Substitutions in a minibinder against RimM

The target is ribosome maturation factor RimM from unclassified Flavobacteriales.

Target sequence: MLHIGHVAKTHGTNGHFSIKLSLPVNLCRLCKDIRIIYLENQQNPLNITNSTLNNKIFLKTKLENINSREDAKLLLRKNIYIKKGDHTNIDTAVNQKNKLLNFQVIDKQLGNIGIINKIDFNRPQTIFYVKSDQKTILIPYVEELITNINNTKKEIELDLPEGIIDICSE

Starting binder sequence: MEIIIIIIPFISDDEKENEAFAESYKEKLEKDFSKETLKELFSFLEEEGFDLEDLIDEVEEAEVHYKEGFLFIKLKLKN

All structures and effects on binding here are computed predictions, not measurements.

Would p.Phe10Leu, p.Leu52Val and p.Glu63Lys hurt how this binder sticks to the target? No, they are predicted to help. On binder strand 2, Glu63 sits near target Glu170, and Lys63 rests against it instead, plausibly relieving repulsion. Binder His65 and Lys67 gain polar contacts with target Asp166, while loop residues Leu10 and Val52 make no lasting contact. No substitution can be credited alone, and all three carry forward.

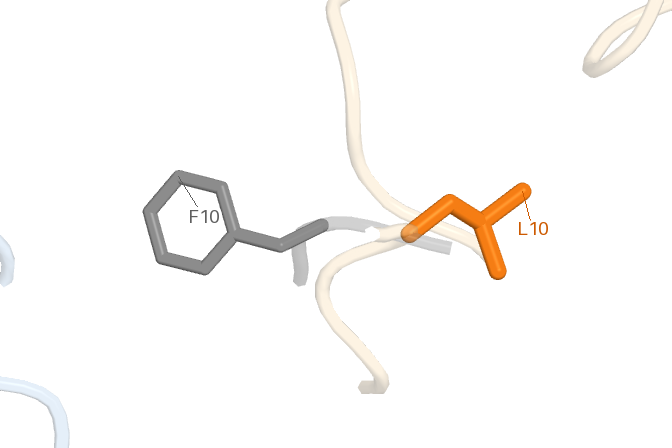
Close-up of p.Phe10Leu, old binder overlaid on the new pose, with the old side chain gray, the new orange, and no target residue (otherwise blue) near enough to draw. Each close-up shows one of several predicted models, with close polar atoms joined by dashes; some don't hold up in repeat predictions, and the text doesn't count them.

Say we engineer in p.Ile5Val and p.Glu68Arg: gain, loss, or no real change in binding? A large predicted loss, so neither stays. On binder strand 1, Ile5 lies against target Lys135 and Ile137, while the binder's loop residue Glu68 is near target Glu162. Shorter valine may fill its space poorly, but this variant cannot be placed reliably, so its contacts offer no explanation.

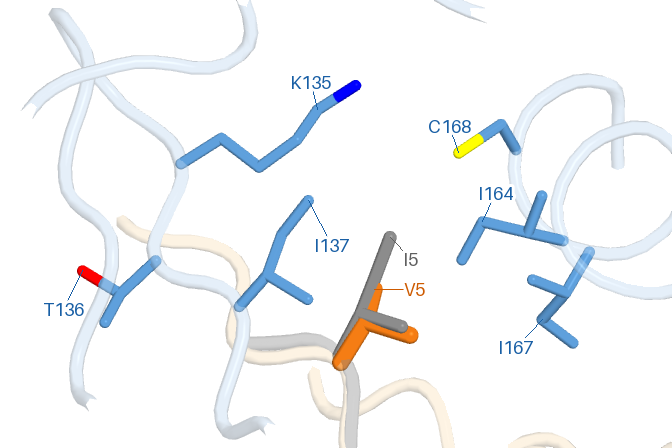
p.Ile5Val, overlaid on the earlier pose, with target Lys135, Ile137 and Cys168.

Is the version with p.Glu2Pro, p.Leu45Ile and p.His65Lys a better binder than the best design so far? No, they are predicted to be on par, and it is set aside. Binder position 2 loses its salt bridge to target Lys131. On binder strand 2, Lys65 touches target Asp166 and Ile167 without histidine's hydrogen bond, and helical position 45 stays out of contact. These polar links seem dispensable, or offset by new contacts.

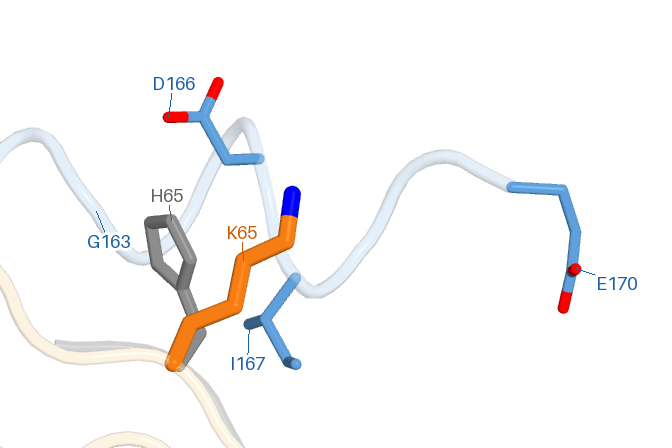
p.His65Lys beside target Asp166 and Ile167.

Would p.Ile7Leu with p.Lys74Glu weaken binding? Yes, the pair is predicted to hurt and is dropped. On binder strand 1, Leu7 keeps the backbone pairing but loses isoleucine's packing against target Ile137, Leu160 and Ile164, suggesting that shape matters as well as hydrophobicity. On binder strand 3, Glu74 loses lysine's hydrogen bonds to the backbone of target Ile167 and Glu170, and brings negative charge to an acidic region.

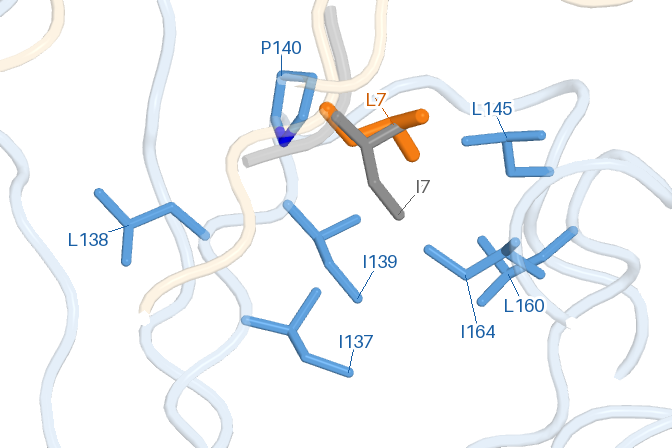
p.Ile7Leu among target Ile137, Leu160 and Ile164.

Suppose we introduce p.Phe50Arg, p.Asp51Asn and p.Phe72Glu: does binding rise, fall or hold? It is predicted to fall sharply, so none is kept. The binder's loop residue Phe50 covers target Ile127, Leu138 and Pro140, whereas the new Arg50 and Asn51 make no stable contact. On binder strand 3, Phe72 spans target Pro161, Gly163, Ile164 and Ile167; glutamate retains only Ile164. The binder also shifts. Charged groups probably suit these nonpolar patches poorly.

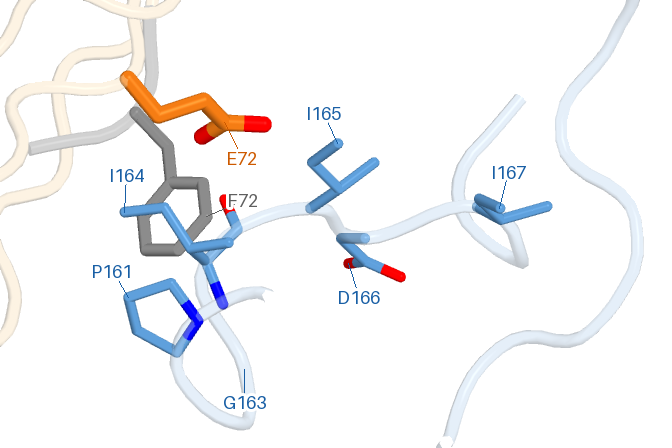
p.Phe72Glu with target Pro161, Gly163, Ile164 and Ile167.

Does the variant with p.Ile3Leu and p.Glu48Arg beat the best design so far? No, their predicted binding is about equal, and it is not adopted. On binder strand 1, Leu3 loses packing against target Lys135 but keeps backbone hydrogen bonds to target Gln134 and Thr136, which may matter more. On binder helix 2, position 48 goes from a glancing contact to a backbone hydrogen bond with target Gln125.

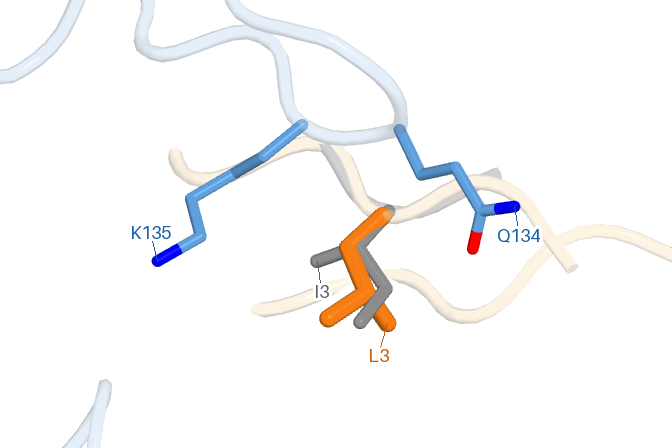
p.Ile3Leu beside target Gln134 and Lys135.

Would p.Ile3Leu hurt when paired with p.Ile4Glu? Yes, binding is predicted to weaken, and both are discarded. Binder Leu3 behaves as in the previous variant, which points toward its strand neighbor Glu4. Either residue at binder position 4 only grazes target Thr136 and Leu138, so contacts do not explain the loss. Glutamate may support the strand less well than isoleucine.

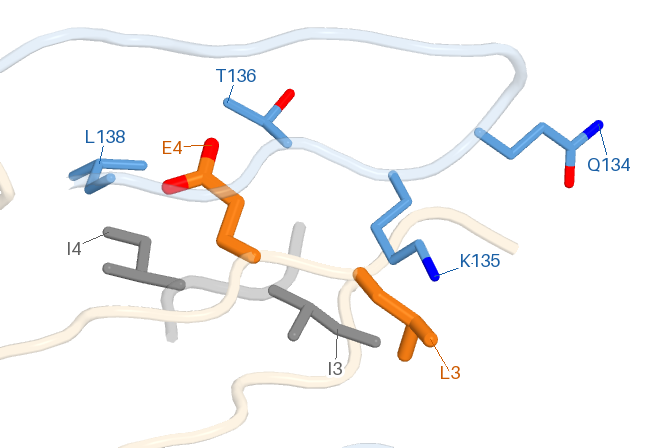
p.Ile3Leu and p.Ile4Glu with target Gln134, Lys135, Thr136 and Leu138.

Say we make p.Met1Ser and p.Ile3Glu: gain, loss, or no real change? A predicted gain, and both carry forward. At the binder's tip, serine brushes target Gln134, as methionine does. Binder Glu3 keeps the backbone pairing and gives up packing against target Lys135. Its charge may suit that lysine, although no salt bridge appears. Elsewhere, binder Ile7 gains packing against target Pro140, and binder Lys67 against target Glu162.

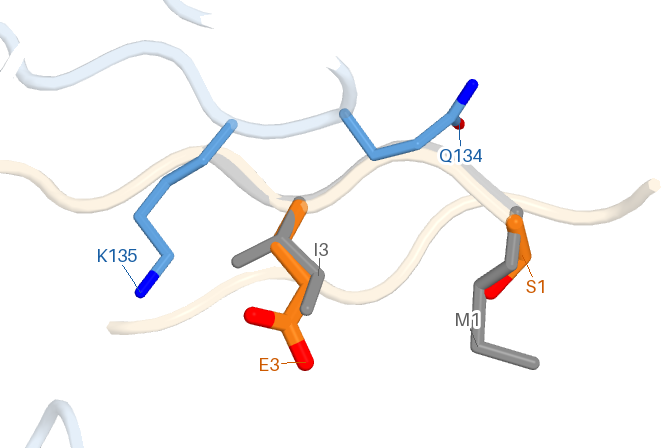
p.Ile3Glu and p.Met1Ser near target Gln134 and Lys135.

Is the binder with p.Ile5Asn and p.Lys67Ser better than the best design so far? No, it is predicted to be far poorer and is left behind. Binder Asn5 keeps its backbone bonds but loses target Lys135 and sets a polar amide against target Ile137. On binder strand 2, Ser67 forfeits lysine's salt bridges to target Glu162 and Asp166. Either change could be costly.

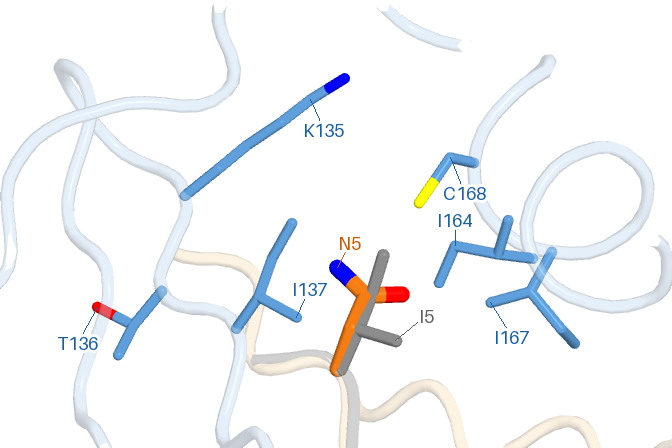
p.Ile5Asn among target Lys135, Ile137 and Ile164.

Would p.Glu3Ala and p.Phe72Arg loosen the binder's hold? Yes, the predicted damage is large, so neither is retained. Binder Ala3 preserves the backbone pairing. Binder Arg72 hydrogen-bonds to the backbone of target Ile164 and Ile165 but loses the ring's contacts with target Pro161 and Gly163. Both charges at position 72 now accompany large losses, suggesting that this patch prefers a nonpolar partner.

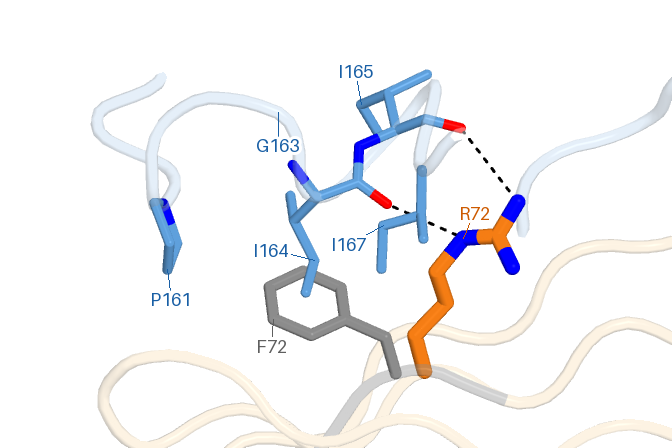
p.Phe72Arg with target Pro161, Gly163, Ile164, Ile165 and Ile167.

If we build in p.Ile5Phe and p.Lys74Ile, is binding stronger, weaker or unchanged? Much weaker in the prediction, so the pair is dropped. Binder Phe5 adds contact with target Cys168, but binder Ile7 loses target Pro140 and Ile164, perhaps because the ring crowds the strand. Binder Ile74 cannot make lysine's hydrogen bonds and hardly reaches target Ile167.

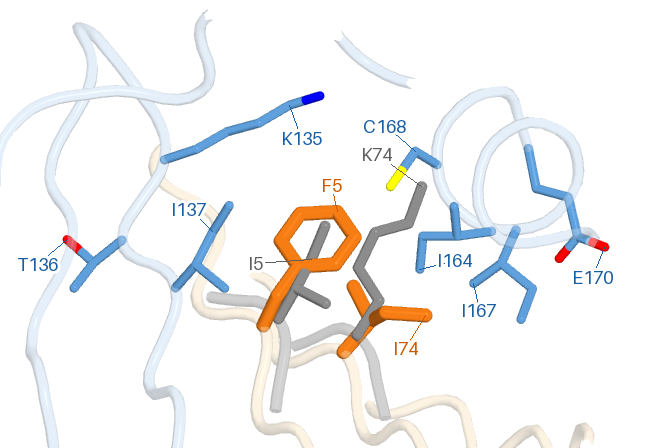
p.Ile5Phe and p.Lys74Ile with target Ile137, Ile167, Cys168 and Glu170.

Does the p.Glu2Ala and p.Ile6Pro version improve on the best design so far? No, it is expected to bind far more poorly and is not kept. Binder Ala2 loses the salt bridge to target Lys131, a loss tolerated in the Pro2 variant. Binder Pro6 still touches target Leu138, but proline lacks a backbone amide hydrogen and may distort strand 1, making it the likelier cause.

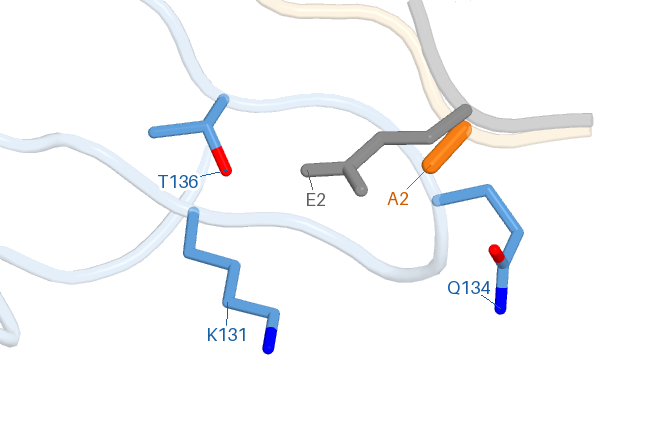
p.Glu2Ala near target Lys131, Gln134 and Thr136.

Would p.Glu48Arg with p.Phe50Tyr hurt binding? No, the pair is predicted to help and carries forward. Binder Arg48, like the glutamate, only skims the target loop around Gln125. Binder Tyr50 keeps an aromatic ring against target Ile127 but loses target Leu138. These contacts do not explain the gain. Arg48 brings no benefit alongside Leu3 earlier, which hints at tyrosine without isolating it.

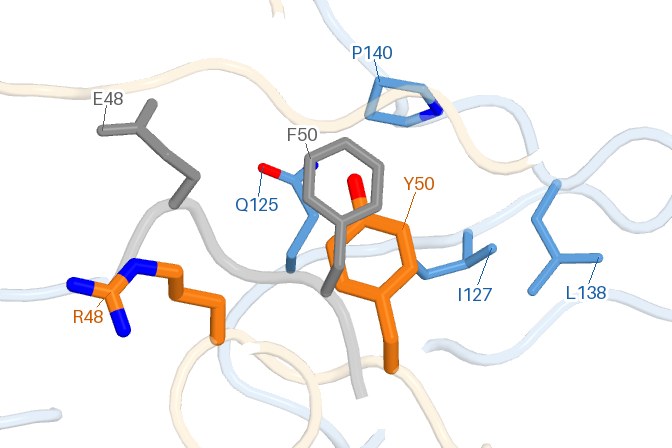
p.Phe50Tyr and p.Glu48Arg with target Gln125, Ile127, Leu138 and Pro140.

Say we add p.Glu30Lys, p.Glu46Trp and p.Val52Tyr: gain, loss, or no real change? A predicted loss, so none stays. On the binder's helices, Lys30 removes a like-charge pairing with target Glu170, and Trp46 newly reaches target His6. The binder's loop residue Tyr52 gains contact with target Leu138. All this looks favorable and leaves the loss unexplained: extra contacts need not improve a design.

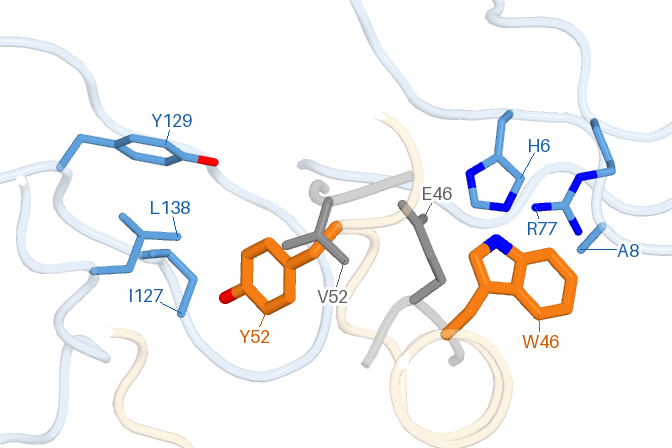
p.Glu46Trp and p.Val52Tyr, old binder overlaid on the new pose, with target His6, Ile127 and Leu138.

Is the variant with p.Ser1Met, p.Glu46Lys and p.Phe70Trp a better binder than the best design so far? No, predictions put them level, and it is set aside. On binder strand 3, Trp70 lies against target Leu145 and Pro161 just as phenylalanine does, so a larger ring seems to fit. Binder positions 1 and 46 still make little or no contact.

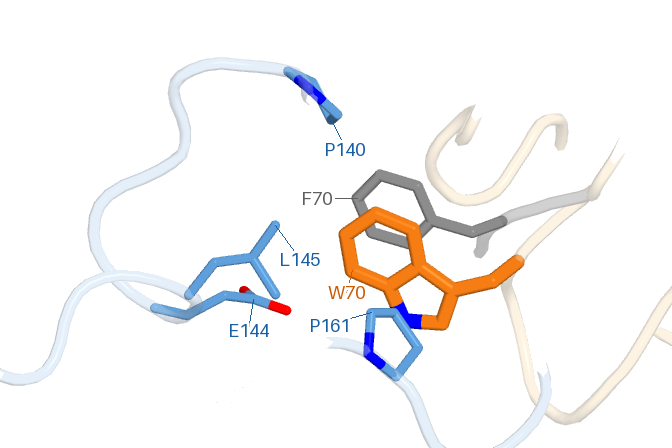
p.Phe70Trp beside target Leu145 and Pro161.

Would p.Val64His, p.His65Leu and p.Phe70Leu weaken binding? Yes, the predicted loss is large, and all are discarded. On binder strand 2, position 64 still only grazes target Ile167, while Leu65 trades a hydrogen bond to target Asp166 for wider packing. Binder Leu70 keeps phenylalanine's partners, but binder Ile7 loses target Ile164. A disturbed sheet or the missing ring could contribute, though neither is tested alone.

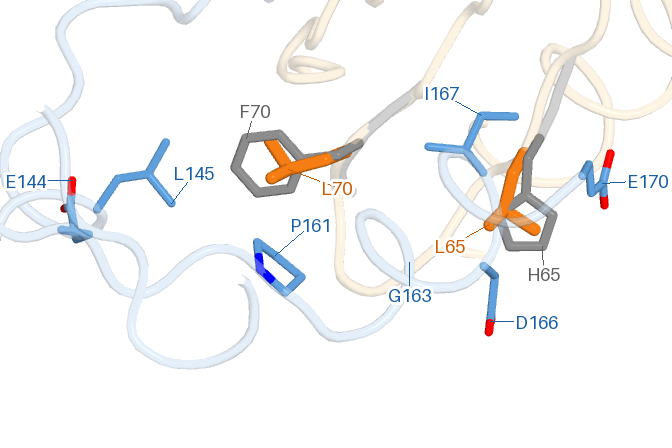
p.His65Leu and p.Phe70Leu with target Leu145, Pro161, Asp166 and Ile167.

The best design overall combines p.Met1Ser, p.Ile3Glu, p.Phe10Leu, p.Glu48Arg, p.Phe50Tyr, p.Leu52Val and p.Glu63Lys. Its interface is confidently modelled, and it is predicted to bind far better than the starting design.

Final binder sequence: SEEIIIIIPLISDDEKENEAFAESYKEKLEKDFSKETLKELFSFLEERGYDVEDLIDEVEEAKVHYKEGFLFIKLKLKN

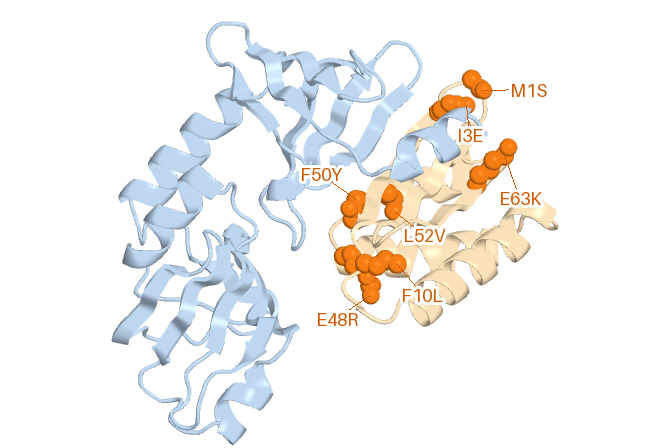
The final complex, target pale blue and binder pale orange, with side chains that differ from the start as orange spheres.

For this target, the predictions favor a binder strand whose positions 3, 5 and 7 pair with the backbone of target Gln134, Thr136 and Leu138. Position 3 accepts glutamate, while 5 and 7 fare best as isoleucine. They also favor aromatic rings on the binder: Phe72 against target Pro161, Gly163, Ile164 and Ile167, phenylalanine or tryptophan at 70 against target Leu145, and Tyr50 against target Ile127. Facing the target's acidic stretch from Glu162 to Glu170, they favor binder lysines at 63, 67 and 74, with histidine or lysine at 65.

Since every variant combines substitutions, these preferences are inferences. With that caution, the predictions argue against charge at binder position 72, proline at 6, glutamate at 4, reshaping Ile5 or Ile7, and giving up Lys67 or Lys74.